User: One strand of this target carries an exposed phenylalanine, an aromatic patch that a binder could cover. The target is the HicA toxin of a toxin-antitoxin system, from Dyadobacter, and the binder is a nanobody. These are the starting sequences.
Target: MKARKSKDIQKALQKQGFESFTEKDHHQLHYLVVDGKKQAIFTYVGKAPLSPELMDTLSGQLQLSEEKMAESFFSGRLNPEKYVGMLREKEIIG
Starting nanobody: DVQLVESGGGLVQPGGSLRLSCAASESDLSRYTMAWYRQGPGEQRELVAVINSLGLTMYADSVKGRFTISRDNAKNMVYLLMSNLRPEDTAVYYCNRARRRPWGQGTQVTVSS
What holds the two together?

Reply: The phenylalanine is the target's F42, and the binder's CDR2 covers it: V50, N52, L56 and M58 all pack there, with L56 also reaching the target's Y44 and M58 its Y31. The backbones of the binder's T57 and Y59 hydrogen-bond to the target's Y44 and K38. In the framework, Q44 hydrogen-bonds to the target's K37, L47 rests on its Q39 and A40, and D61 forms a salt bridge with its K38. CDR3 works on the target's tail: A98 packs on I92, R99 pairs backbone to backbone with E91 and packs on I93, and R101 forms a salt bridge with E91. Numbers simply count along each chain, so they are not a standard antibody scheme. Structures and binding effects here are all computed; they are plausible, but nobody has measured them.

User: The first candidate carries L54I, L56M, Y59G and R99K. L54 only grazes the target's Q61. How does it compare with the parent sequence?

Reply: It ranks lower, so the parent sequence stays. I54 still grazes Q61, M56 still packs on F42 and Y44, and G59 keeps the hydrogen bond to K38, since that bond comes from the backbone. The visible loss is at K99, which drops the backbone pairing with E91 and the packing on I93, leaving light contact with E91 and I92. That may be the cause, but four substitutions arrived together.

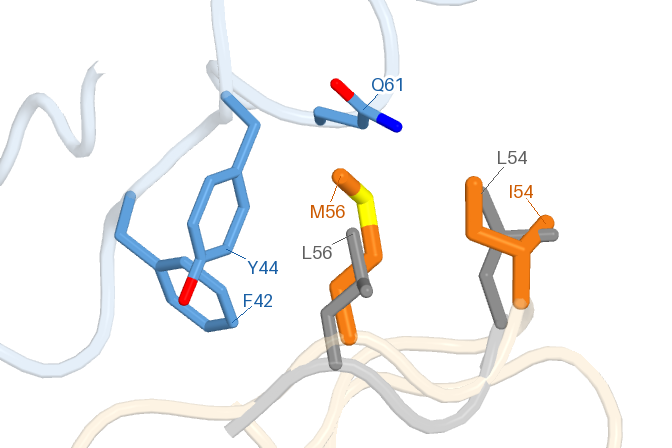
L56M and L54I in the binder, old side chains gray and new ones orange, with the target's F42, Y44 and Q61 in blue. Dashes in these pictures mark polar contacts in a single prediction; a bond that most other predictions lack is treated as absent in the text.

User: Next, V50Y with L54V. V50 sits in CDR2 against the target's A40 and F42.

Reply: Predicted affinity is far lower, and the parent sequence is kept. The model finds no placement it trusts, so there are no new contacts to read. Tyrosine is much larger than valine, and a likely reason is that it doesn't fit where V50 lay against A40 and F42. L54V is a small change at a lightly used position, though its share can't be separated.

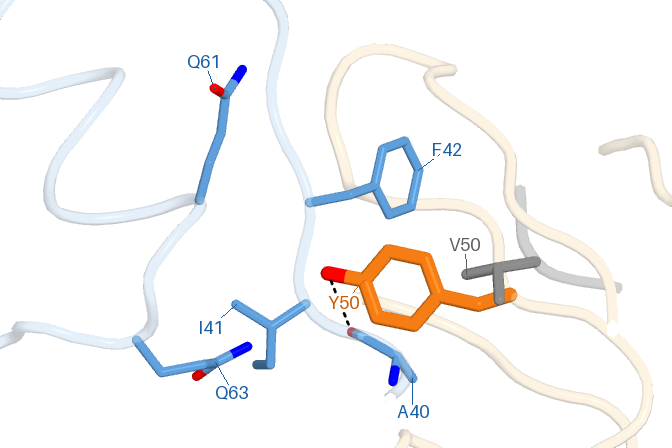
V50Y, with the target's A40, I41, F42, Q61 and Q63.

User: What about L56F, Y59M, R99S and R101M together?

Reply: This candidate is predicted to bind far more weakly, and the parent sequence remains. The modelled complex loses its reliable arrangement. R101M removes the positive charge that paired with the target's E91, which probably hurts. F56 might have been expected to suit F42 and Y44, but with three other substitutions present its own effect stays hidden.

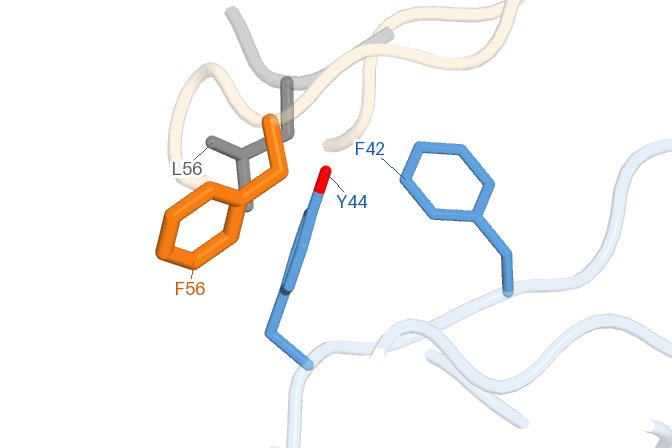
L56F, with the target's F42 and Y44.

User: Then T57I and R100K. T57 bonds to the target's Y44 through its backbone, while R100 lightly touches E91.

Reply: It ranks far lower, so neither substitution is carried forward. No dependable pose emerges. K100 keeps the positive charge, so charge loss isn't the explanation there. Isoleucine is bulkier than threonine and can't hydrogen-bond through its side chain, which may disturb the stretch around T57, but the contacts can't confirm it.

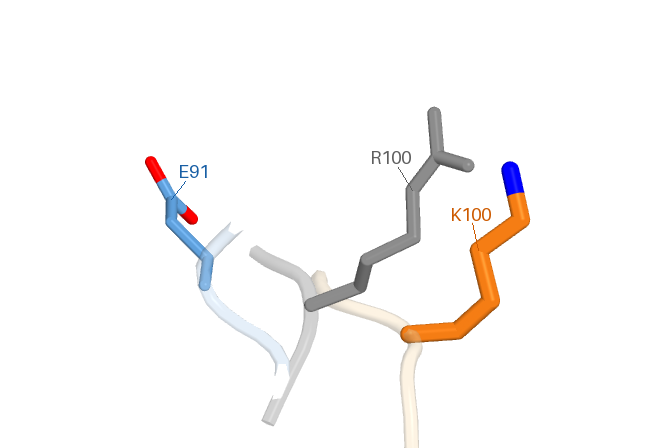
R100K, with the target's E91.

User: L56Y plus T57R puts two larger side chains next to each other in CDR2. What is the result?

Reply: Predicted affinity falls a long way, and the parent sequence stands. The model can't settle the binder on the target. Added bulk at neighboring positions is a reasonable suspect, with no way to say which side chain matters more.

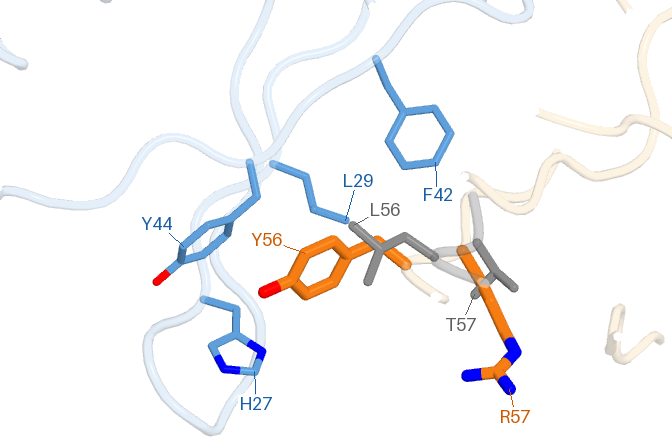
L56Y and T57R, with the target's H27, L29, F42 and Y44.

User: Now L56I with R101K. The second keeps a positive charge opposite the target's E91.

Reply: Even so, it is predicted to bind far more weakly than the parent sequence, which is retained. The complex again has no trustworthy pose. If R101K contributes, positive charge alone isn't enough here; arginine's broader charged group may hold E91 better than lysine's. I56 could equally be involved.

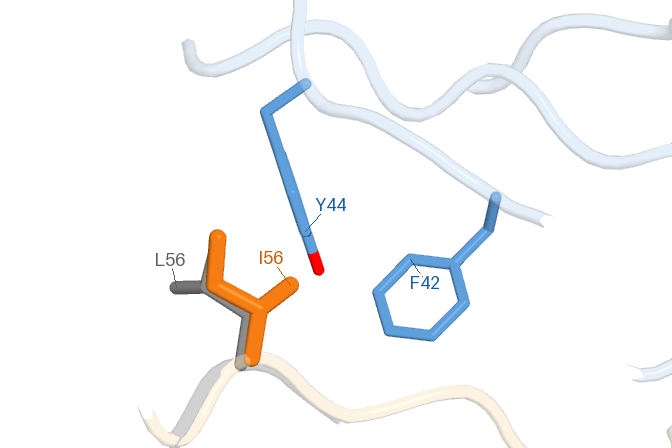
L56I, laid onto the earlier design's pose, with the target's F42 and Y44.

User: R101K comes back, this time with T57R and with L56 left alone.

Reply: This candidate also ranks far lower, and the parent sequence is unchanged. No reliable interface forms. R101K has now appeared in two poor pairs with different partners, which raises suspicion without proving anything, because T57R has a poor record of its own.

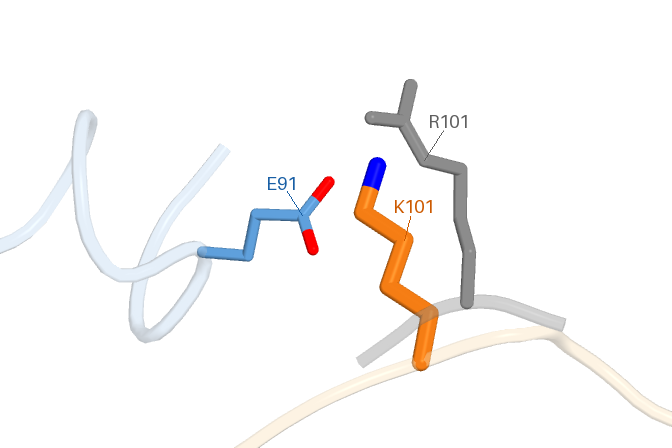
R101K, laid onto the earlier design's pose, with the target's E91.

User: And L56I with Y59D, where Y59 bonds to the target's K38 through its backbone?

Reply: Predicted affinity is again far lower, so the parent sequence holds. The model offers no confident arrangement. An acid might seem welcome near a lysine, but D59 also puts a second negative charge close to the binder's own D61, and that crowding of like charges may count against it. I56 shares the doubt.

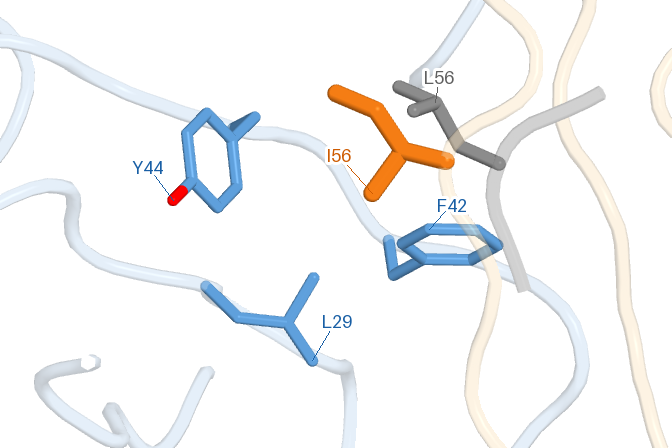
L56I, with the target's L29, F42 and Y44.

User: Next come two glutamines, L56Q in CDR2 and R99Q in CDR3.

Reply: This one ranks higher, and it becomes the new parent sequence. Q56 still packs on F42 and Y44, and Q99 keeps both the backbone pairing with E91 and the packing on I93. Both glutamines therefore preserve the old contacts, and those contacts don't explain the gain. Nor can it be assigned to one substitution.

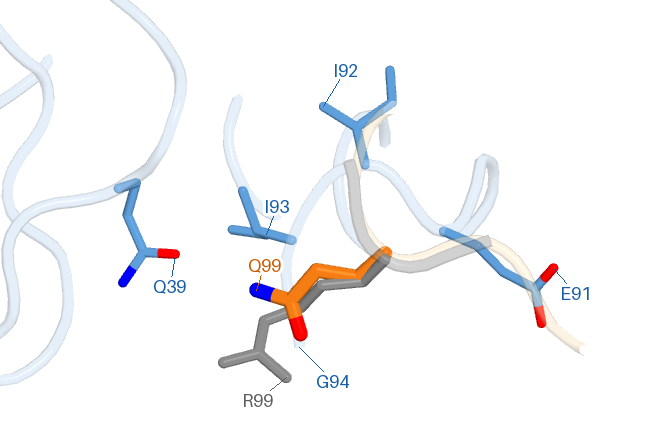
R99Q, with the target's Q39, E91, I92, I93 and G94.

User: From that parent sequence, Q56N shortens one glutamine and Q99R restores the arginine. Where does that lead?

Reply: To a far lower rank; Q56 and Q99 stay. The pose is lost. R99 was acceptable in the starting design, beside L56, so suspicion leans toward N56, whose shorter side chain may reach F42 and Y44 less well. That remains an inference, since the two changed together.

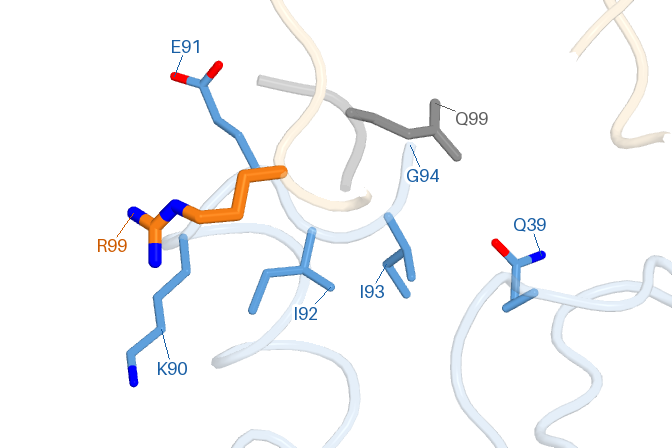
Q99R, with the target's Q39, K90, E91, I92, I93 and G94.

User: What of V50I, N52S, Q56L and R100N in one candidate?

Reply: It is predicted to bind far more weakly, and the parent sequence is kept. No dependable pose is found. L56 served in the starting design, so the other three look likelier to blame. Among them, R100N gives up a positive charge beside the target's E91, a plausible cost.

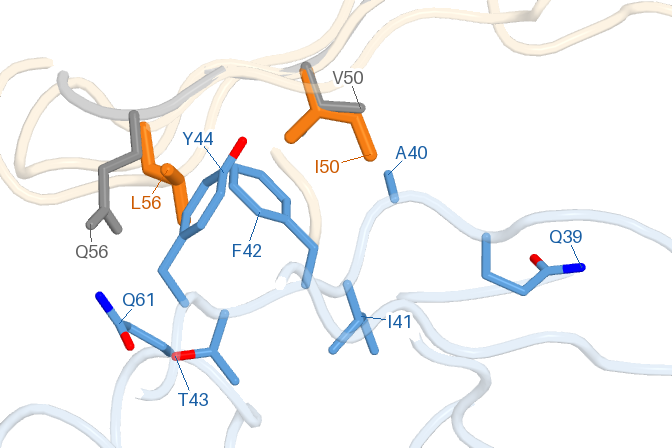
Q56L and V50I, laid onto the earlier design's pose, with the target's Q39, A40, I41, F42, T43, Y44 and Q61.

User: N52G and A98M are next. N52 packs on F42, and A98 on I92.

Reply: Predicted affinity drops far below that of the parent sequence, which stays. The modelled complex isn't reliable. Glycine has no side chain to lay on F42, while methionine is much bigger than the alanine it replaces. Either could be the problem.

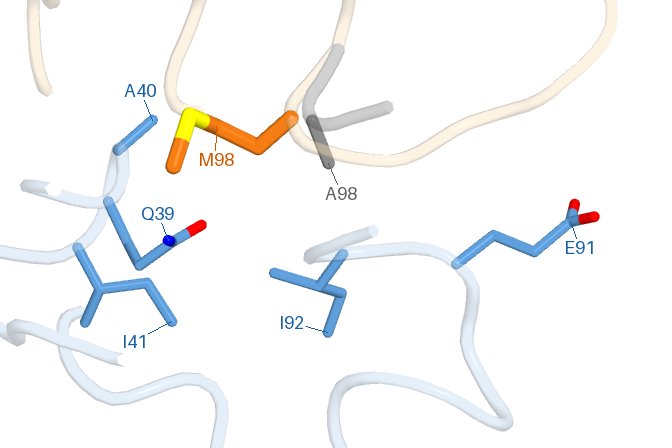
A98M, laid onto the earlier design's pose, with the target's Q39, A40, I41, E91 and I92.

User: Then N52T, T57Y, Y59D and R100F?

Reply: This candidate ranks far lower, and nothing is carried forward. The model reaches no firm placement. R100F loses a positive charge near E91, and D59 returns beside D61, so there are several possible causes and no means of separating them.

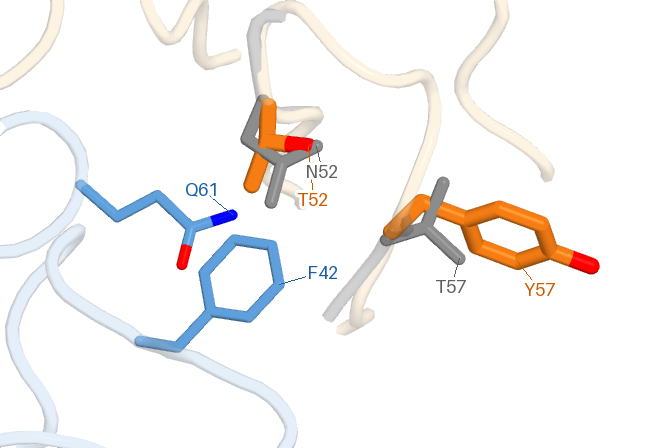
N52T and T57Y, laid onto the earlier design's pose, with the target's F42 and Q61.

User: L54T with A98G makes both side chains smaller. L54 lightly touches the target's T57 and Q61.

Reply: It is predicted to bind far more tightly, and it becomes the new parent sequence. The contacts don't show why: T54 only grazes Q61, and G98 touches E91 and I92 more lightly than A98 packed on I92. Threonine is more polar than leucine, which may suit the edge near Q61, but the two substitutions can't be told apart.

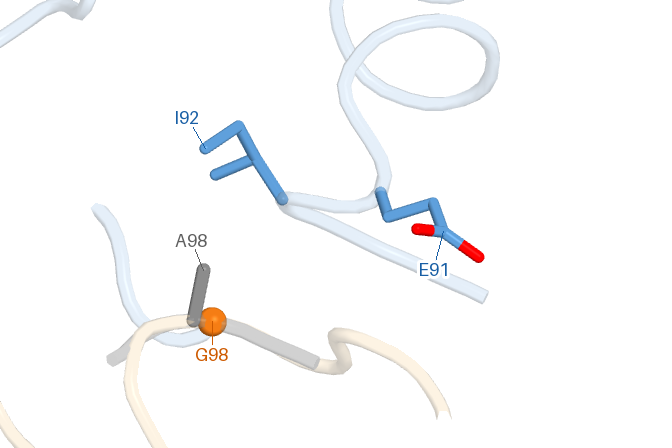
A98G, with the target's E91 and I92.

User: A35G and R97P are both at positions that only brush the target, at A40 and E91.

Reply: Predicted affinity is far lower, and the parent sequence remains. Neither new residue keeps a steady contact. Those contacts were slight to begin with, so the harm may come through the binder's own shape: proline stiffens the backbone and glycine loosens it.

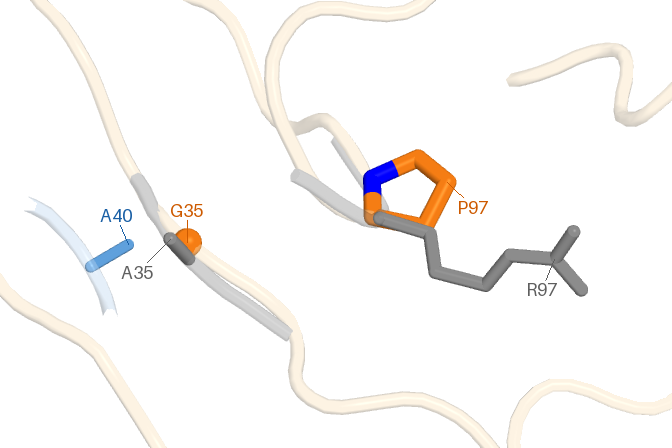
A35G and R97P, with the target's A40.

User: N52M and Y59W both bring in large side chains.

Reply: The result ranks far lower than the parent sequence, which is retained. No trusted pose appears. Methionine could in principle cover F42, yet it is bigger and less polar than asparagine, and tryptophan is bulkier than tyrosine. Size is a fair suspicion for both.

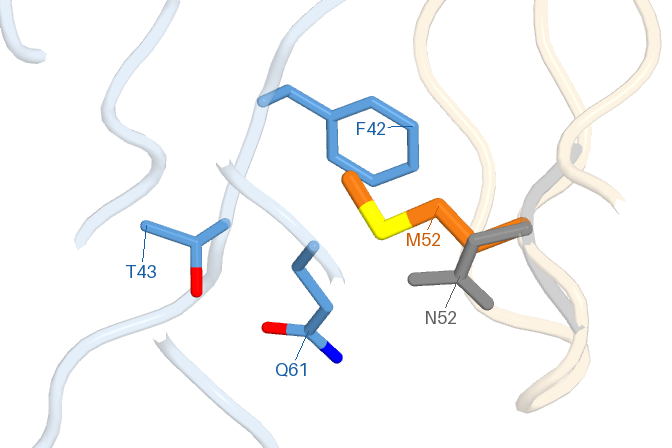
N52M, laid onto the earlier design's pose, with the target's F42, T43 and Q61.

User: Now D28T, M34I, S53R and T54E. The first three positions have no steady contact with the target.

Reply: This candidate ranks higher and becomes the new parent sequence. E54 packs on the target's T57 and Q61 and hydrogen-bonds to Q61, where T54 only grazed it. Elsewhere, the unchanged R100 gains a hydrogen bond to the backbone of K90. A longer polar side chain facing a polar glutamine is a sensible partial reason, though T28, I34 and R53 still touch nothing and their share is unknown.

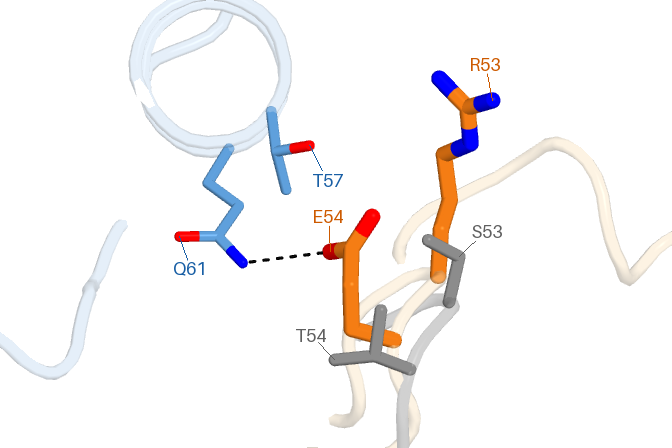
T54E and S53R, with the target's T57 and Q61.

User: And N52F with G98S?

Reply: It is predicted to bind far more weakly, so the parent sequence stays. The pose is no longer dependable. Phenylalanine is far bulkier than asparagine and may not fit over F42, while S98 adds a side chain where glycine had none. The pair can't be split.

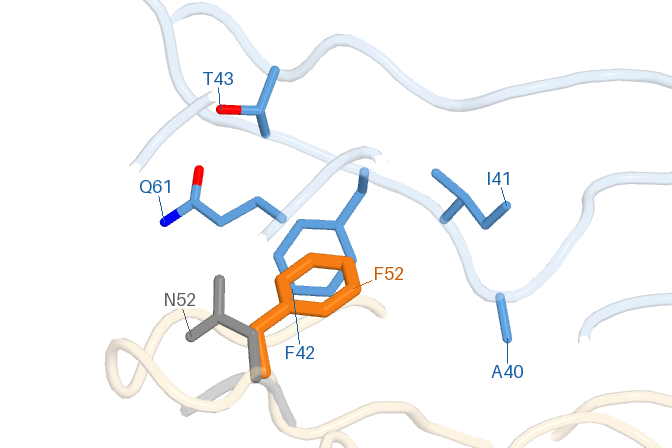
N52F, laid onto the earlier design's pose, with the target's A40, I41, F42, T43 and Q61.

User: Which design stands best overall?

Reply: The one that brought in E54, together with T28, I34 and R53, on top of Q56, Q99 and G98. It ranks far higher than the starting design, and its modelled interface is confident.
Best design: DVQLVESGGGLVQPGGSLRLSCAASESTLSRYTIAWYRQGPGEQRELVAVINREGQTMYADSVKGRFTISRDNAKNMVYLLMSNLRPEDTAVYYCNRGQRRPWGQGTQVTVSS

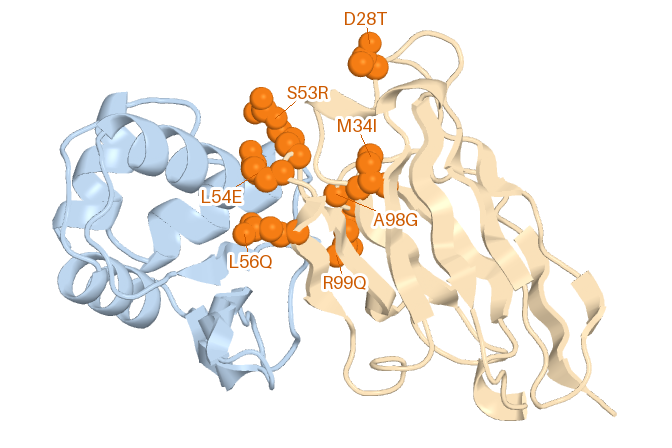
The whole complex, target pale blue and binder pale orange, with side chains that differ from the start as orange spheres.

User: So what does this target want from a binder?

Reply: The predictions favor a snug CDR2 over F42. V50 and N52 are best left alone: tyrosine and isoleucine at 50, and everything from glycine to phenylalanine at 52, appear only in candidates that fall far behind, always with company. Position 56 favors glutamine, which packs on F42 and Y44 and, in the best design, also hydrogen-bonds to Q61. Leucine is workable there, but asparagine, isoleucine and the aromatics come only with losses. Position 54 suits a polar side chain, with glutamate making the clearest new contacts, to the target's T57 and Q61.

Binder residues T57 and Y59 bond through their backbones, yet their side chains still seem to matter, since no candidate that changes either one ranks higher. In CDR3, keep arginine at 100 and 101, near K90 and E91; lysine is no proven substitute at either. Glutamine suits 99, and a small residue suits 98, where glycine is in the best design and methionine appears only in a losing pair. Q44, L47, M58 and D61 were never varied, so their value rests on their modelled contacts: hydrogen bonding to K37, packing around A40 and F42, and a negative charge for K38. Above all, avoid added bulk against F42 and the loss of positive charge facing E91. Most substitutions came in groups, so these are leanings to test one at a time.